The starting design is a nanobody, modelled against a non-specific serine/threonine protein kinase from core chlorophytes, or possibly one domain of it.

The target reads: MVKQRMGSVDVAGEVACLRERVVGLRLANLYDLNSKTYVLKLAKSGSEGEKVFLLLESGSRLHTVQVIRDKPDAPSNFCLKLRKHLRTRRLEGVRQLGVDRVVDFTFGAGDTAYHLILEMYAQM

The nanobody reads: DVQLVESGGGLVQPGGSLRLSCAASESTFSRSSYAWYRQGPGEQRELVAVISSGKMIIYADSVKGRFTISRDNAKNMVYLLMSNLRPEDTAVYYCNRLGGEPWGQGTQVTVSS

A model of the two together, with the target as the first chain:
């Protein structure tokens, strides 16, 4: 059962499991379901093999999902512009930053890499 | 009809810090995503950092760990805190709504000894 809000220890456990499953996959697509909820579609390079959908909800949760429910008909401008920079990049790392409830997803290597930062803190 | 005014640039020594500010005059600020871009001499404009309305943040690897993007929805402000500045950070920095046009004047950051 996915907790409504994840504590630091819960985040560490989820990150460890995710790292084993998703590091090395490439970002096939990015979707935003609403202003705080995003889905990463990850797939093996050059393969029609398994796809992994990773749900990121800021302030709340991080986990895989089987399907994308309630996807808007069209992506937001945010997603469209970010796809330009992130699509096809290999997910090189998933790291919790210290003991904070902050996760860093590293896409690509070298000077063209980007870091996607998910904060799990409650909104003020 | 959207106006974005960048400020806070200047001349700074390597290793120094600057805080750039972006004032937005629009009623949809809290629902909009903003980004900082920079353009060095003879270079193409590049994305530096993005902050979505939902606090999803993206950094270019070249600035991750040194730069911090933030926003204040009450004041309609976007900020870029730049630390440990290097000569290669020298550029005109632009704030804009993600994917927005037109571009403002920008604010010059020069890192030189």
């Amino acid at each position: 059962m996915v907790k409504q809000r994840m504590g630091s220890v819960d985040v560490a456990g989820e990150v460890a499991c995710l790292r084993e499953r998703v590091v090395g996959l490439r970002l096939a697509n990015l979707y935003d379901l609403n202003s705080k909820t995003y889905v990463l579609k990850l797939a093996k390079s050059g393969s029609e093999g398994e796809k992994v959908f990773l749900l990121l909800e800021s302030g709340s949760r991080l986990h895989t999902v089987q399907v994308i429910r309630d996807k808007p008909d069209a992506p937001s401008n945010f997603c469209l512009k970010l796809r330009k920079h992130l699509r096809t990049r290999r997910l090189e790392g998933v790291r919790q930053l210290g003991v904070d409830r902050v996760v860093d997803f590293t896409f690509g290597a070298g000077d063209t890499a980007y870091h996607l930062i998910l904060e799990m803190y409650a909104q003020m | 009809d959207v106006q974005l005014v960048e400020s806070g640039g200047g001349l700074v020594q390597p290793g120094g810090s600057l805080r750039l500010s972006c004032a937005a005059s629009e009623s949809t600020f809290s629902r909009s995503s903003y980004a900082w871009y920079r353009q060095g001499p003879g270079e193409q404009r590049e994305l530096v950092a993005v902050i979505s309305s939902g606090k999803m943040i993206i950094y270019a690897d070249s600035v991750k760990g040194r730069f911090t993007i933030s926003r204040d929805n009450a004041k309609n402000m976007v900020y870029l805190l730049m630390s440990n500045l290097r000569p290669e950070d020298t550029a005109v920095y632009y704030c804009n709504r993600l994917g927005g046009e037109p571009w403002g004047q920008g604010t010059q950051v020069t890192v030189s000894s």

No experiment stands behind any of this: structures and binding effects alike are computed. Numbering runs sequentially along each chain, without an antibody scheme.

The binder's CDR2 lies alongside a target strand, with Ile57, Tyr59 and framework Asp61 pairing backbone to backbone with the target's Ile117, His115 and Ala113. Nearby binder side chains meet a target helix at Phe78, Lys81, Leu82 and His85, and binder Lys64 forms a salt bridge with Asp104. Each design modifies the best so far, the incumbent.

We begin with G99E in CDR3, where the binder's glycine only brushes the target's Lys81. The result is a large predicted gain, and Glu99 is carried forward. The glutamate merely grazes Asn77, so contacts explain little, though an acid may suit a helix bearing Lys81 and Lys84.

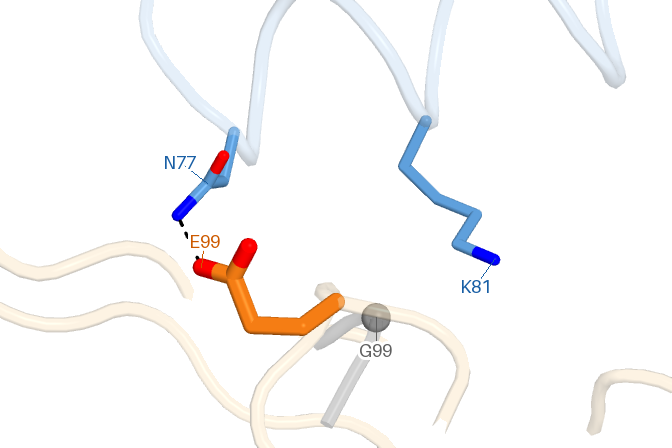
G99E near the target's Asn77 and Lys81, with the old residue gray, the new one orange and target residues blue. Each close-up shows one of several predicted models, with close polar atoms joined by dashes; only those that persist from model to model count as bonds in the text.

Next come G54Y and M56L in CDR2. Gly54 skims the target's Ser35, Lys36 and Ser58, while Met56 rests against Tyr38, Phe78 and Leu116. The pair is predicted to boost binding, and both join the incumbent. Tyr54 lies against Lys36 and Ser58, and Leu56 retains Tyr38 and Leu116. The ring plausibly covers surface that glycine left bare, but the credit cannot be divided.

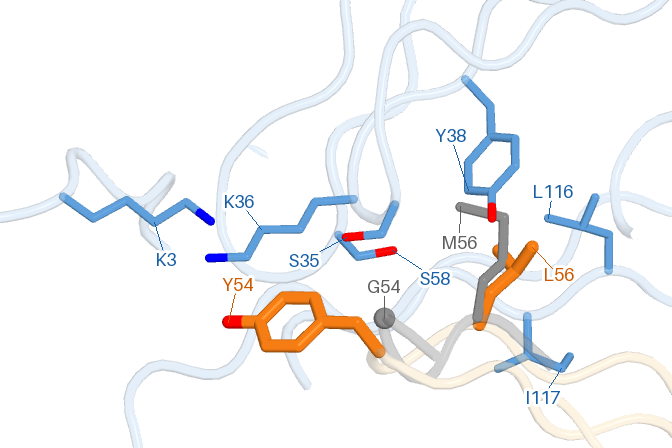
G54Y and M56L beside the target's Lys36, Tyr38, Ser58 and Leu116.

S33A removes the hydroxyl from a CDR1 serine touching the target's Phe78. Predicted binding is about level, so the incumbent stays. Alanine meets the same ring, suggesting the hydroxyl adds little.

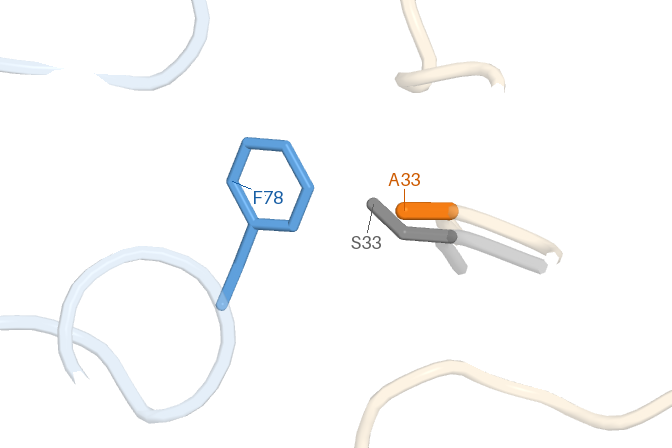
S33A next to the target's Phe78.

Now take Y54D with I58T. The binder's Tyr54 covers Lys36 and Ser58, and its Ile58 nestles among Leu82, Tyr114 and Leu116. This design is far inferior by the score and is dropped. It has no reliable placement, so we cannot read new contacts. Both changes trade bulk for polarity, probably a poor bargain in the greasy patch around position 58.

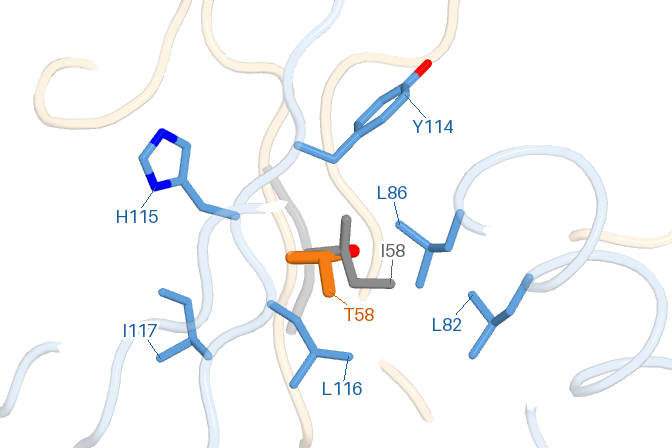
I58T overlaid on the incumbent's pose, among the target's Leu82, Tyr114 and Leu116.

S33D and L56E put acids where the binder touches Phe78 and the Tyr38–Leu116 pair, respectively. A large predicted loss rules them out. The complex cannot be modelled with confidence; a likely cause is the cost of stripping water from charges pressed against nonpolar surface.

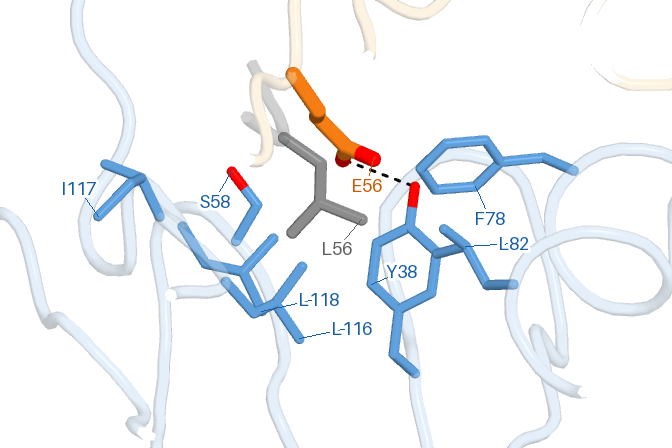
L56E with the target's Tyr38, Phe78 and Leu116.

What about Y54F, at the tyrosine lying against the target's Lys36 and Ser58? The score hardly moves, and tyrosine remains. Phenylalanine keeps both neighbours, and its backbone hydrogen-bonds to Ser58, so the hydroxyl looks dispensable.

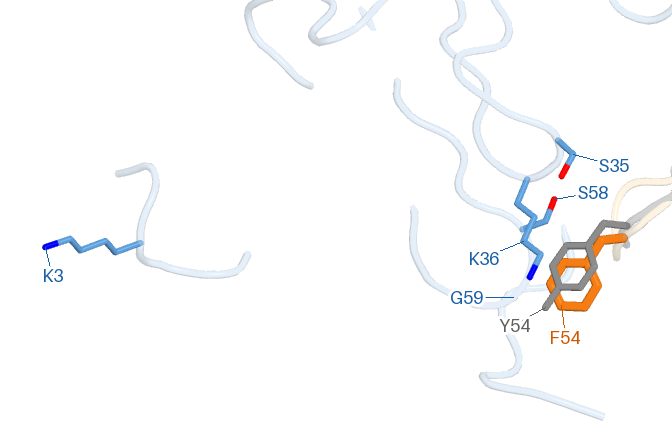
Y54F beside the target's Lys36 and Ser58.

Another design combines Y54N, L98F and E99M. Besides Tyr54 at Lys36 and Ser58, it replaces Leu98, which meets the target's Phe78, Lys81 and Leu82, and Glu99, which now touches Lys81 and hydrogen-bonds to His85. The trio is predicted to diminish binding sharply and is discarded. No trustworthy pose emerges, and the lost ring, lost acid and added bulk are all suspects.

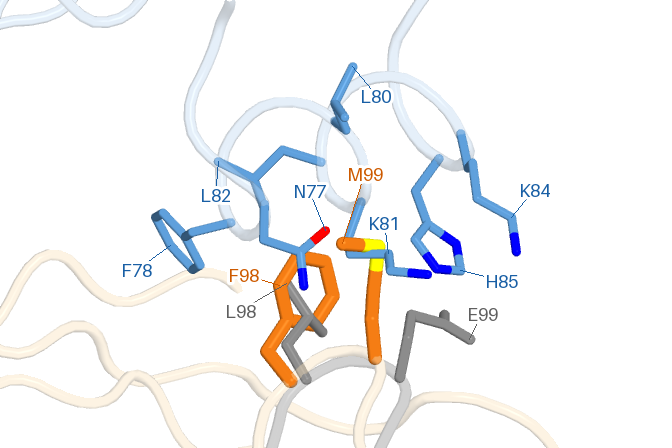
L98F and E99M overlaid on the incumbent's pose, near the target's Phe78, Lys81 and His85.

We turn to S53T, Y59K and E99S. The binder's Ser53 grazes Ser35, Tyr59 pairs with the His115 backbone and leans on Ile117, and Glu99 engages Lys81 and His85. The predicted loss is large, and none is kept. Thr53 finds no lasting partner, Lys59 preserves the backbone bond but gives up Ile117, and Ser99 just brushes Asn77. The Lys64–Asp104 salt bridge also disappears. Backbone pairing alone seems unable to compensate for these side-chain losses.

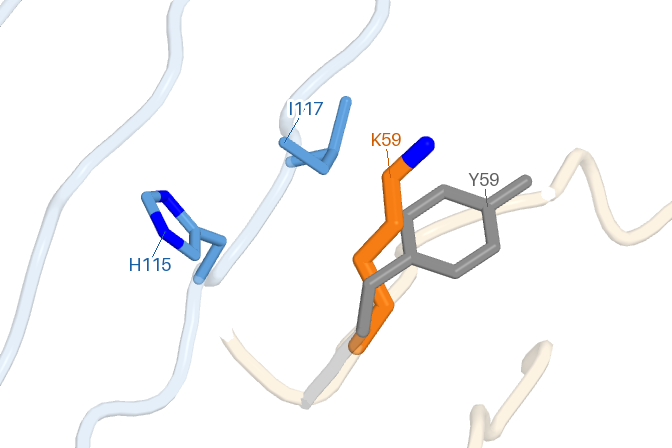
Y59K facing the target's His115 and Ile117.

S33H, I57P and I58L alter the serine at Phe78, the isoleucine paired with the target's Ile117, and the isoleucine among Leu82, Tyr114 and Leu116. By the score, this design is greatly inferior, so the incumbent stands. Its position on the target is uncertain. Proline lacks the amide hydrogen used in strand pairing, making Pro57 the natural suspect, though it is not tested alone.

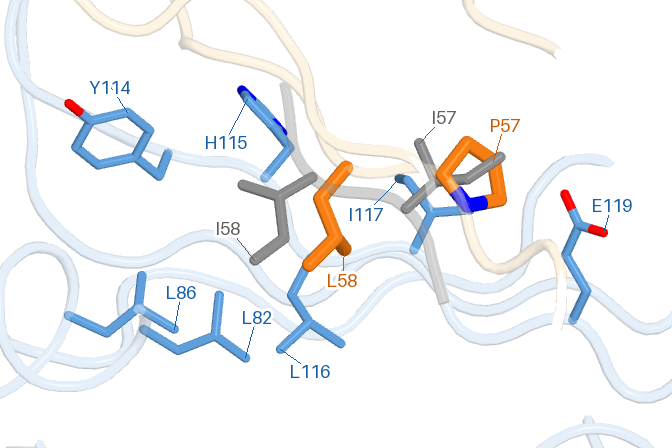
I57P and I58L overlaid on the incumbent's pose, along the target's Tyr114 to Ile117.

Consider S52A, S53D and L56M. The binder's Ser52 touches Phe78, Ser53 skims Ser35, and Leu56 meets Tyr38 and Leu116. Together the changes bring a predicted loss and are set aside. Ala52 and Asp53 keep the old neighbours and Met56 adds Phe78, while Ile57 slips from side-chain contact with Ile117. These shifts offer no clear explanation.

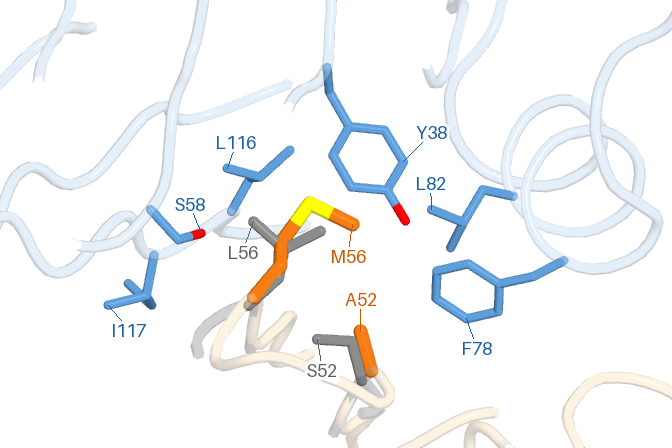
S52A and L56M near the target's Tyr38, Phe78 and Leu116.

S33A and I58L return, now with I51P. Binder Ser33 sits at Phe78 and Ile58 among Leu82, Tyr114 and Leu116, while Ile51 has no consistent partner. This design is superior by the score and becomes the incumbent. Ala33 adds Asn77, Leu58 extends to Leu86, and Pro51 lightly meets Phe78. Elsewhere, the binder's Ala35 and Tyr37 engage Lys81 and its Ser53 hydrogen-bonds to the Ser35 backbone, although Leu98 leaves Phe78 and Lys81. Since S33A alone made little difference, better fit from leucine or loop shaping by proline may be responsible.

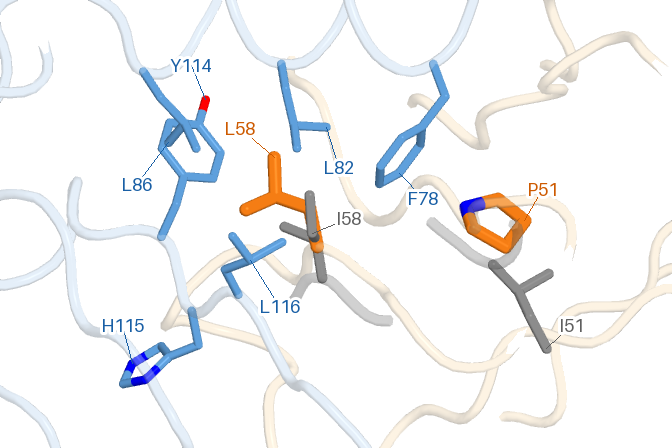
I51P and I58L with the target's Phe78, Leu82, Leu86, Tyr114 and Leu116.

A33M and N96G replace the alanine against the target's Asn77 and Phe78 and a CDR3 asparagine that brushes Lys81. Predicted binding is essentially unchanged, and neither is adopted. Neither new residue holds a contact, and Glu99 loses a salt bridge to Lys84. However, Leu98 regains Phe78 and Glu99 hydrogen-bonds to Asn77, so CDR3 may compensate by shifting.

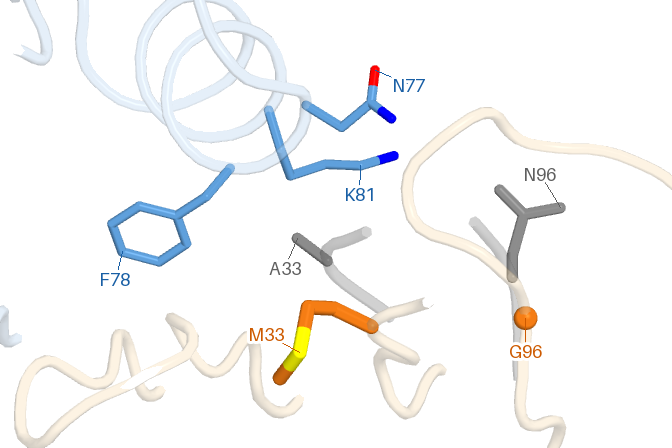
A33M and N96G near the target's Asn77, Phe78 and Lys81.

L58F enlarges the binder leucine surrounded by Leu82, Leu86, Tyr114 and Leu116. The change is predicted to diminish binding, so leucine stays. The ring picks up His85 but loses Leu116, and framework Leu47 parts from Tyr114. This hollow appears to fit a branched aliphatic side chain better than an aromatic one.

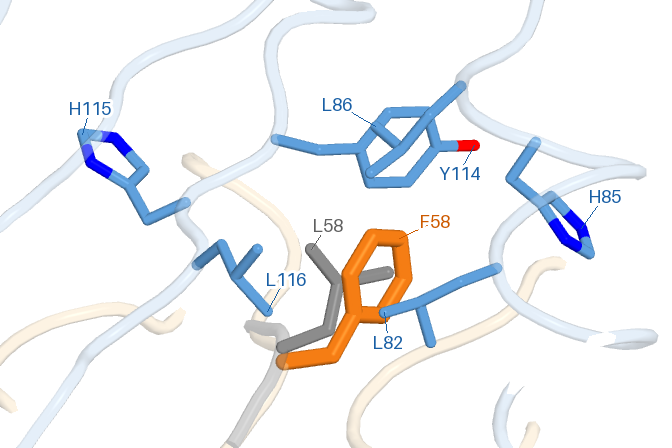
L58F among the target's Leu82, His85, Leu86, Tyr114 and Leu116.

S52K is paired with Y54F, replacing the serine at the target's Phe78 and the tyrosine at Lys36 and Ser58. A large predicted loss follows, and the incumbent holds. Lys52 reaches Tyr38 and Phe78, but Phe54 comes away from the target. The binder also loses Ser53's hydrogen bond and a salt bridge from Lys55 to Glu119. Because Y54F was tolerated earlier, the long, charged lysine probably displaces the loop.

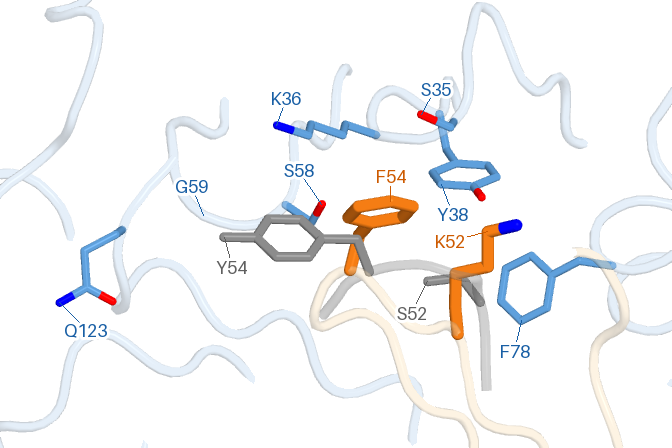
S52K and Y54F near the target's Lys36, Tyr38, Ser58 and Phe78.

V50W puts tryptophan where the binder's valine meets Phe78 and Lys81. It scores as markedly inferior and is rejected. Trp50 touches the same residues, but the binder's Ala33 and Ala35 lose their hold on the helix, as though the bulky ring props the surfaces apart.

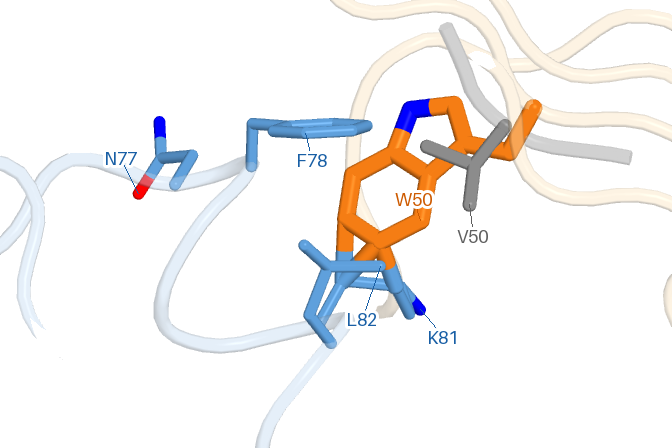
V50W against the target's Phe78 and Lys81.

Now we try S52K with Y54G and L56F. Ser52 touches Phe78, Tyr54 covers Lys36 and Ser58, and the binder's Leu56 now sits among the target's Tyr38, Leu56, Phe78, Leu116 and Leu118. The combination is predicted to diminish binding greatly and is not kept. Lys52 still meets Phe78, Gly54 has no stable contact, and Phe56 exchanges Leu116 for Ser58. Ala33, Ala35 and Ser53 lose contacts too, again suggesting crowding, though no single change can be blamed.

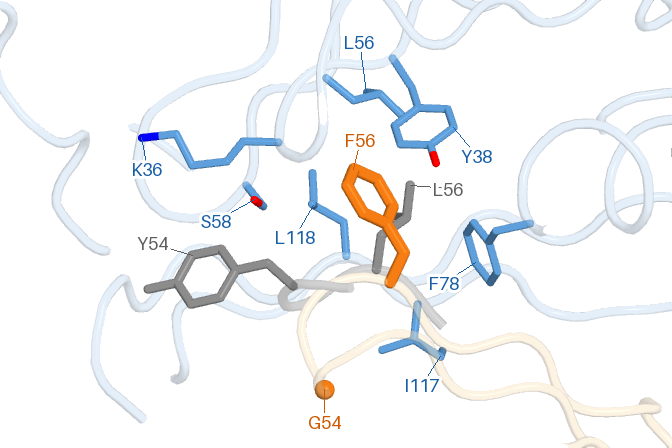
Y54G and L56F near the target's Lys36, Tyr38, Ser58, Phe78 and Leu118.

The best design overall therefore carries S33A, I51P, G54Y, M56L, I58L and G99E. It is a large predicted gain over the start, with a confidently modelled interface.

Its sequence is: DVQLVESGGGLVQPGGSLRLSCAASESTFSRSAYAWYRQGPGEQRELVAVPSSYKLILYADSVKGRFTISRDNAKNMVYLLMSNLRPEDTAVYYCNRLEGEPWGQGTQVTVSS

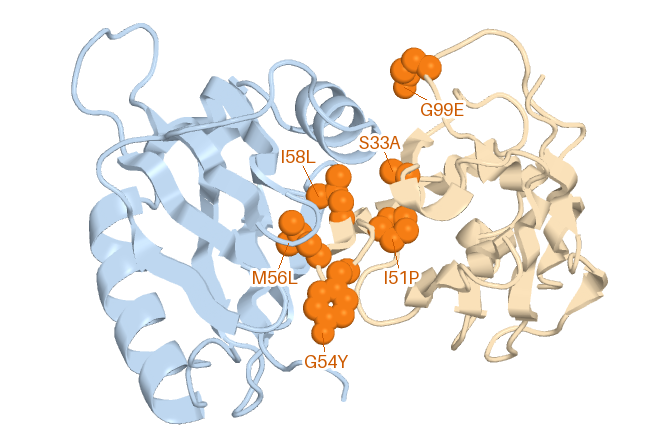
The final complex, with the target pale blue, the binder pale orange and side chains differing from the start as orange spheres.

So what does this target want? The predictions favor a binder strand whose positions 55, 57, 59 and 61 pair with the target backbone from Glu119 to Ala113, flanked by salt bridges from Lys55 to Glu119 and Lys64 to Asp104. They favor leucines at binder positions 56 and 58, filling the nonpolar surface between strand and helix, and compact residues at 50 and 52 beside Phe78. Position 54 suits an aromatic ring against Lys36 and Ser58, and position 99 suits glutamate, which ends up paired with Lys84. Position 33 is more forgiving, and proline is accommodated at 51.

The clearest things to avoid are tryptophan at 50 and phenylalanine at 58. Less certainly, because they come only in combinations, the predictions also disfavor lysine at 52 or 59, proline at 57, small polar residues at 54, and acidic or polar side chains against the target's hydrophobic patch.